Designing an antibody against ThiS

The target is ThiS from Flammeovirga, a small sulfur-carrier protein of thiamine biosynthesis. The binder is an antibody Fv, with residues numbered sequentially along each chain.

Target sequence: MNITVNNKSVSLPSAYSIAQLLEHMNISVARGTVAVAINDEIISKDLWEKHAITENDHVTIVAPAQGG

Starting antibody: VH: QVQLVQSGAEMKKPGSSVKVSCKASGGFSPFNSIDWVRQAPGQGLEWMGGIHPFIDFIKYAEKFQGRLTITADRATNTAYMELSSLRFEDTAIYYCARNDSNLELNIRGTYWGQGTLVTVSS VL: DIVMTQSPLSLPVTPGEPASISCRSNQSLLYFSGNHKLNWYLQRPGQSPQVLIYFATNRYPGVPDRFSGSGSGTDFTLKISRVEAEDVGVYYCMQSLEDPYTFGPGTKVDIK

Predicted complex (target, then binder):
């Protein structure tokens, strides 16, 4: 399965949910500091366990704001 | 096997900055992350932040935001941390660590660099 | 932040005898996948940490089978069935469920 994550091409070995994608990429969940969008639509954390990643999805993962 | 080789020990004055390098054998895949962990003398381990070099995703522990900058150079397979406004309590061994993603599972802290001693003193 | 505790903090052992180290978190480490995001590391004197157990129960390849992990939720245990001289060092549990990733205070295992 081929997708993009933050505009970089990624090949997944199988079908993943959002939660599985984050675990496979070694991205942990912090207190509301990670946001995920699929094809420019933000998917709430409550849906991550069951929301499937599909072929050619554009995934955006956003971290906490930078700064001092 | 993945090897992580860090830059050498540093002696620094309060208020200065230090930059530590961590060269990893092999390239970065979208599943690789590099974490920076420090250990003050006689104390435990403290996570500082991490980077996913392939997708340019960076996280910092809140304690270090504003002072810590983590970068990576995919061409040289090297990660860097830079800690500014150094204080005496920043005296520690600084480790880089990388995950193992070859098992279809992502195991944080599988490969560790040798550590870099940073001593902050007047 | 997830707080990790360990018991005991110091564990003198006799070679050939079993040893047991407890690790507790102040919240569940269970992830959506069913994995408990808890790893065990050994730091031998003068060395970098090395992974022993990942996801609470799985031995990392090459780790001797005298090491085993168990537990779920908030309570985890590392066991050494027969302690050997090379097992001396500080044992840390670490949670990787949520940043900041946090380590337990360590359990120093020493001979005698």

The site centers on the target's helix from Ala19 to Met25 and the loop after it, flanked by strand residues such as Lys8, Val10 and Ile61. The structures here are computed rather than measured, so every effect on binding is a prediction. Each mutant is built on and compared with the template, the best design so far.

1. Heavy-chain F57L with light-chain F32L weakens predicted binding. Leu57 still touches the target's Ile27 and Ala63 but not Ile61, while Leu32 keeps target Glu49 and loses Ala19. Heavy-chain Asp56 also loses its salt bridge to target Lys8. The smaller side chains may fill these surfaces less well, though either mutation could be responsible. The template stays.

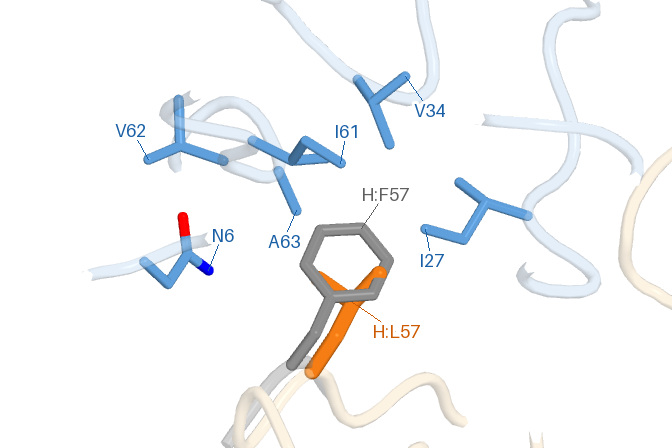
Heavy-chain F57L near target Ile27, Ile61 and Ala63, with the old side chain gray, the new one orange and target residues blue. Here and below, any dashes link polar atoms that lie close in one sampled model; the description keeps to bonds found in a majority of the models.

2. With heavy-chain R108S, predicted affinity is higher. Arginine hydrogen-bonds to both the side chain and backbone of target Asn26, and serine keeps only the side-chain bond. The contacts do not explain the gain, but this mutant becomes the template.

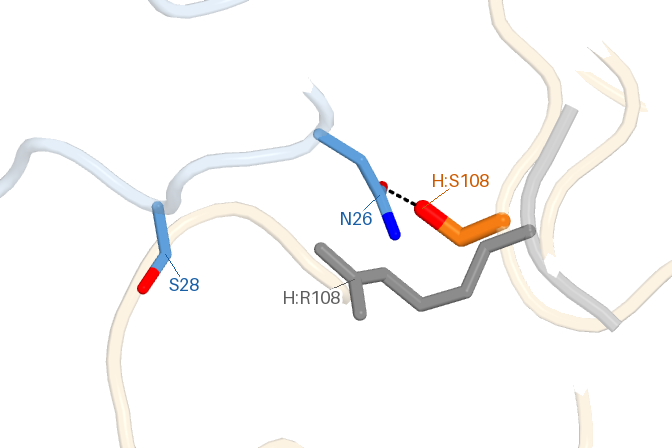
Heavy-chain R108S beside target Asn26 and Ser28.

3. Heavy-chain L103P strengthens predicted binding and is carried forward. Leucine touches target Pro13 and hydrogen-bonds through its backbone to Tyr16 and His24; proline gives up those bonds and rests against all three. Nearby, heavy-chain Ser101 gains contacts with target His24 and Asn26. Replacing leucine may let the CDR-H3 loop settle differently.

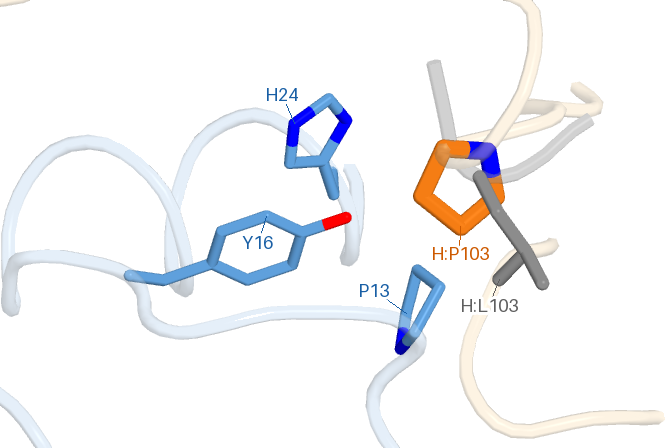
Heavy-chain L103P with target Pro13, Tyr16 and His24.

4. Predicted affinity is lower with heavy-chain P30E, so the template stays. Both residues touch target Val10, but glutamate brings a charge to that nonpolar side chain, which is probably unfavorable.

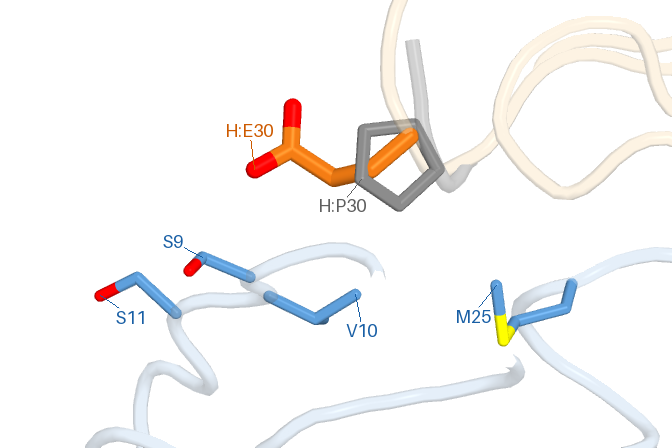
Heavy-chain P30E near target Val10 and Met25.

5. Heavy-chain N32V and F54Y, together with light-chain Y101H, give stronger predicted binding. Where Phe54 only lies against target Lys8, Tyr54 also touches Ser9 and forms hydrogen bonds with both. His101 adds a hydrogen bond to target Ser28, and Val32, like the asparagine before it, only grazes the target. The new polar contacts plausibly help, though no mutation can be credited alone. All three enter the template.

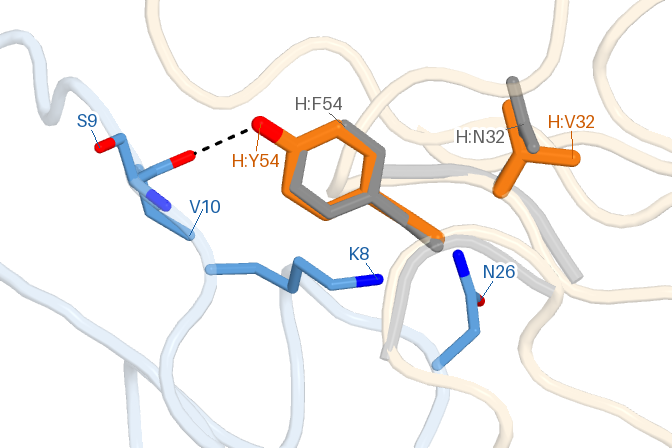
Heavy-chain F54Y and N32V with target Lys8, Ser9 and Asn26.

6. Combining heavy-chain F31Y, H52N and Y54F leaves predicted affinity about the same. Tyr31 trades packing on target Leu12 and Met25 for a hydrogen bond to the Ser11 backbone. Asn52 keeps histidine's bond to the target's Met25 backbone without its packing, and Phe54 loses the tyrosine's hydrogen bonds. Gains and losses may cancel, and none of the mutations is kept.

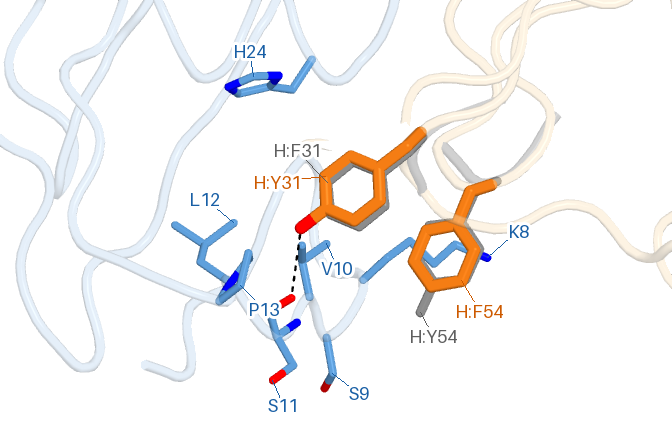
Heavy-chain F31Y and Y54F near target Lys8, Val10, Ser11 and His24.

7. Heavy-chain P103G makes little difference to predicted binding, and proline stays. Glycine loses the packing on target Tyr16 and hardly reaches Pro13 or His24, while hydrogen bonding and a salt bridge appear elsewhere. The earlier gain may therefore owe more to removing leucine than to proline's own contacts.

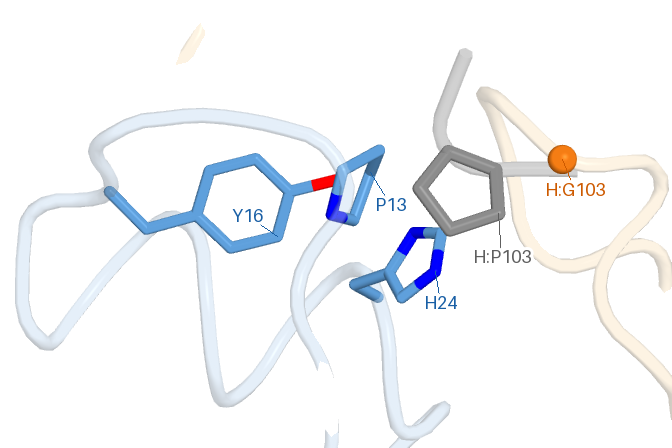
Heavy-chain P103G beside target Pro13, Tyr16 and His24.

8. Light-chain K37N lowers predicted affinity. Lysine lies against target Glu23 and forms a salt bridge with it, whereas the shorter, neutral asparagine scarcely reaches it. Losing that charge pair is the likely cost, and the template keeps Lys37.

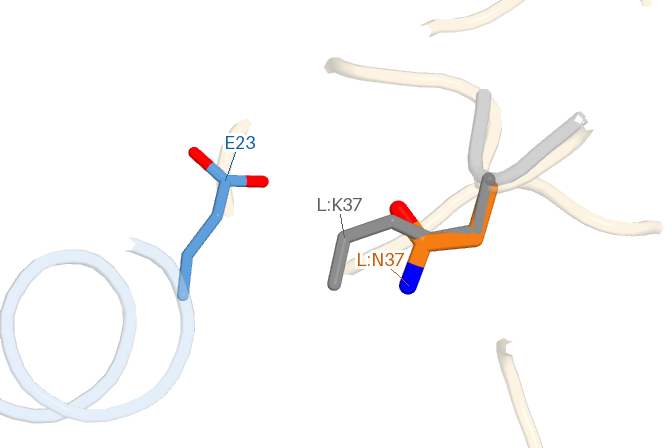
Light-chain K37N facing target Glu23.

9. Predicted binding is stronger when heavy-chain H52N is paired with light-chain D99Y. Asn52 again holds the target's Met25 backbone while shedding histidine's packing. Asp99 hydrogen-bonds to target Ser28 and Val29 and touches Ala30; Tyr99 instead bonds to the Ser28 backbone and covers Ser28 and Val34. The ring may bury more of this uncharged loop, but its effect is not isolated. Both mutations join the template.

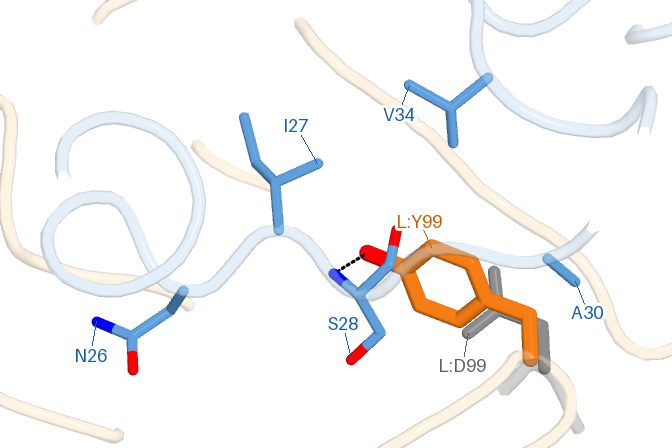
Light-chain D99Y near target Ser28, Ala30 and Val34.

10. Heavy-chain N99H and S108R plus light-chain S33T yield roughly unchanged predicted affinity. His99 preserves a backbone hydrogen bond to target Asn26. Arg108 bonds to target Glu23 and Asn26, where serine by now has no steady contact. Thr33 keeps the bond to target Glu23 and adds packing on the helix. Heavy-chain Ser101 loses its bond to target Asn26, perhaps offsetting these additions. The template stays.

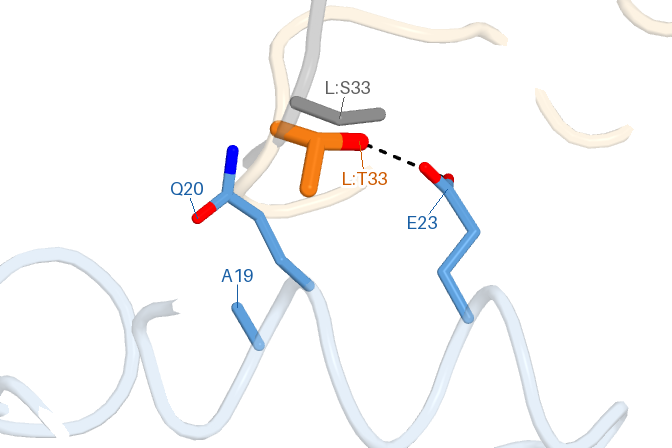
Light-chain S33T against target Ala19, Gln20 and Glu23.

11. Light-chain Y31L, F55L and S96K together make predicted binding weaker and are dropped. Leu31 still touches target Glu23 but loses tyrosine's packing and hydrogen bond at Ala19, and neighboring light-chain Ser33 lets go of Glu23. Position 55 loses only a glancing contact, and Lys96 retains the backbone bond to target Ser28. Position 31 is the likeliest cause, though it is not tested alone.

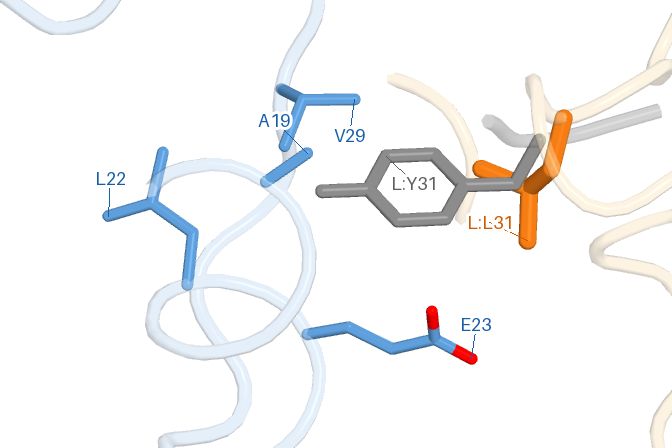
Light-chain Y31L near target Ala19 and Glu23.

12. On its own, light-chain F32L leaves predicted affinity essentially level and is not adopted. Leucine keeps contact with target Ala19 and loses Glu49, so the ring seems dispensable. This points to heavy-chain F57L as the cost in the first mutant, although the template has changed since.

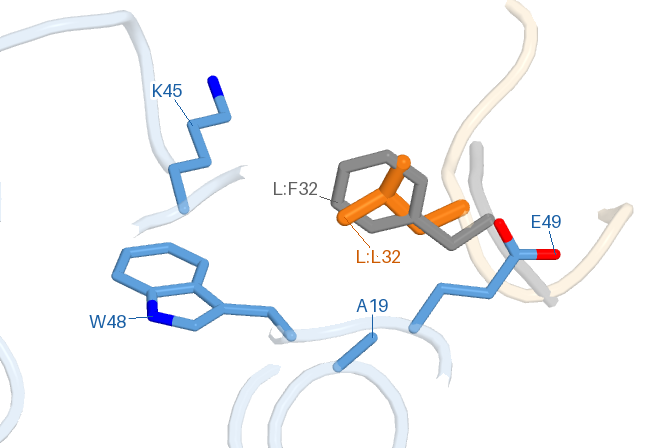
Light-chain F32L near target Ala19 and Glu49.

13. Predicted binding is about the same with heavy-chain P30Y. Tyrosine keeps target Val10, reaches Leu12 and Met25, and hydrogen-bonds to the Ser11 backbone. However, heavy-chain Phe31 loses those same Leu12 and Met25 contacts, so one ring appears to take over the other's job. Proline stays.

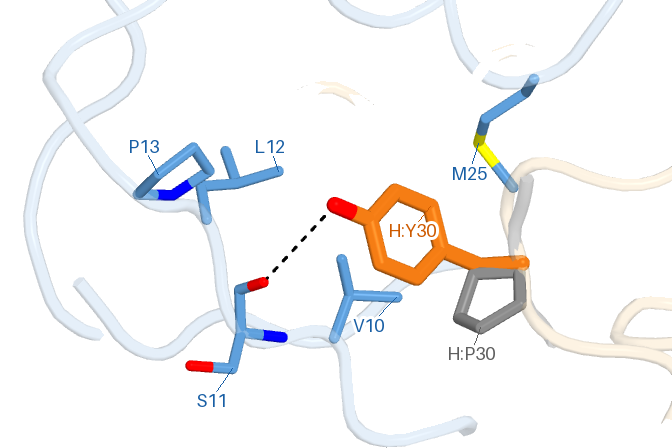
Heavy-chain P30Y with target Val10, Ser11, Leu12 and Met25.

14. Heavy-chain S33Q with light-chain Y31V and K37N gives much lower predicted affinity. Gln33 loses most of serine's contact with target Asn26, Val31 no longer holds target Ala19, and Asn37 forfeits the salt bridge to target Glu23. K37N is already costly alone, and loosening a second hold on the helix probably compounds it. The template stays.

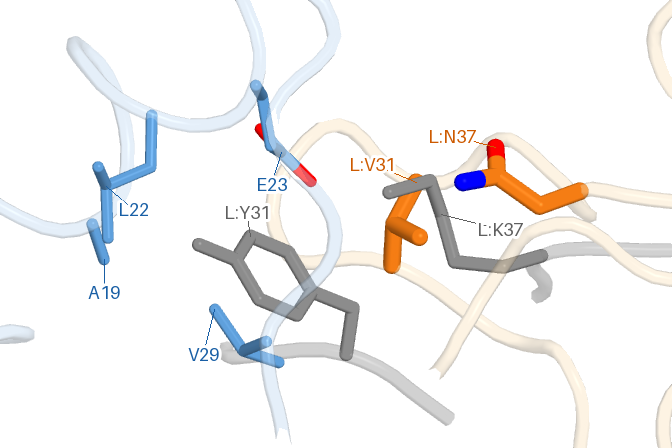
Light-chain Y31V and K37N beside target Ala19 and Glu23.

15. Light-chain L97I has no clear effect on predicted binding, and leucine stays. Both residues form a backbone-to-backbone hydrogen bond with target Val29, which should depend little on the side chain.

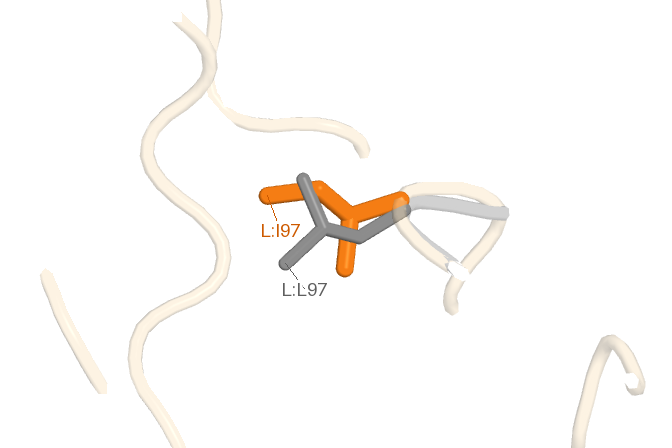
Light-chain L97I, with no target residue close enough to be drawn.

16. Predicted binding is far weaker with heavy-chain V32M and N52D, so neither is kept. Position 32 only brushes the target before and after, but Asp52 loses asparagine's hydrogen bond to the target's Met25 backbone. Histidine and asparagine can both donate a bond to a backbone carbonyl, and charged aspartate cannot. That is a likely explanation, though the larger Met32 may contribute.

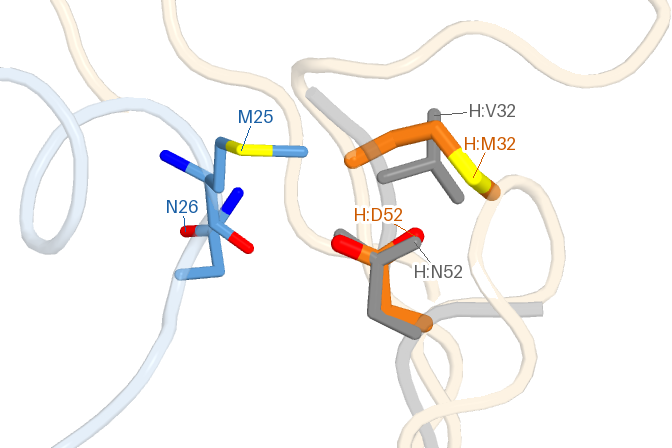
Heavy-chain V32M and N52D near target Met25 and Asn26.

17. Heavy-chain I55L results in lower predicted affinity. Leucine still packs against target Val5 and Met25 but loses both the packing and the backbone hydrogen bond at Asn6. The two side chains are the same size, so the position of the branch seems to matter. Isoleucine stays.

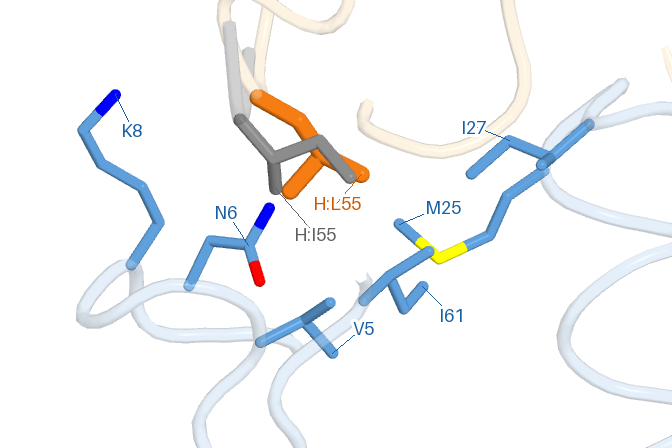
Heavy-chain I55L among target Val5, Asn6 and Met25.

18. With heavy-chain F31L, predicted binding is weaker, and the template stays. Leucine keeps target His24 and the backbone bond to Asn26 but no longer reaches Leu12 or Met25. It appears too small for the space an aromatic ring fills.

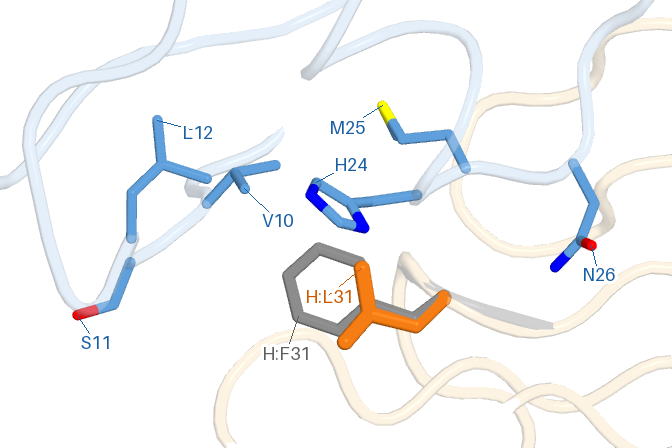
Heavy-chain F31L with target Leu12, His24, Met25 and Asn26.

The best design is mutant 9, with a confidently modeled interface and far stronger predicted binding than the starting antibody. It carries heavy-chain N32V, H52N, F54Y, L103P and R108S, and light-chain D99Y and Y101H.

Final antibody: VH: QVQLVQSGAEMKKPGSSVKVSCKASGGFSPFVSIDWVRQAPGQGLEWMGGINPYIDFIKYAEKFQGRLTITADRATNTAYMELSSLRFEDTAIYYCARNDSNPELNISGTYWGQGTLVTVSS VL: DIVMTQSPLSLPVTPGEPASISCRSNQSLLYFSGNHKLNWYLQRPGQSPQVLIYFATNRYPGVPDRFSGSGSGTDFTLKISRVEAEDVGVYYCMQSLEYPHTFGPGTKVDIK

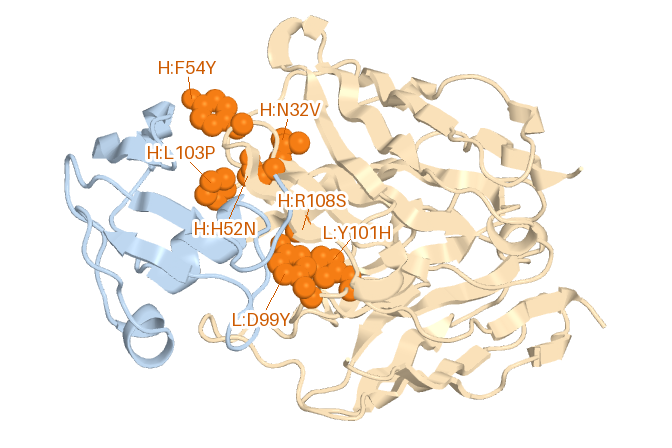
The final complex, with the target pale blue, the antibody pale orange and side chains that differ from the start as orange spheres.

On the heavy chain, the predictions favor well-fitted hydrophobic side chains around the target's Met25. They prefer an aromatic ring at 31 against target Leu12 and His24, isoleucine at 55 against Val5 and Asn6, and probably phenylalanine at 57 over Ile27 and Ile61. Position 52 appears to need a hydrogen-bond donor for the target's Met25 backbone, and 103 does better with proline or glycine than leucine. Tyr54, along target Lys8 and Ser9, belongs to a favored combination.

On the light chain, the predictions favor lysine at 37 to pair with target Glu23, and probably tyrosine at 31 to hold Ala19. Tyr99 and His101 meet target Ser28, although each arrives alongside other mutations. Positions 32 and 97 tolerate the nonpolar swaps tried.

The changes to avoid, on these predictions, are glutamate at heavy-chain 30, probably aspartate at heavy-chain 52, leucine in place of the fitted hydrophobic residues, and loss of the charge opposite target Glu23. Extra contacts offer little predicted benefit when they only replace those a neighbor already makes.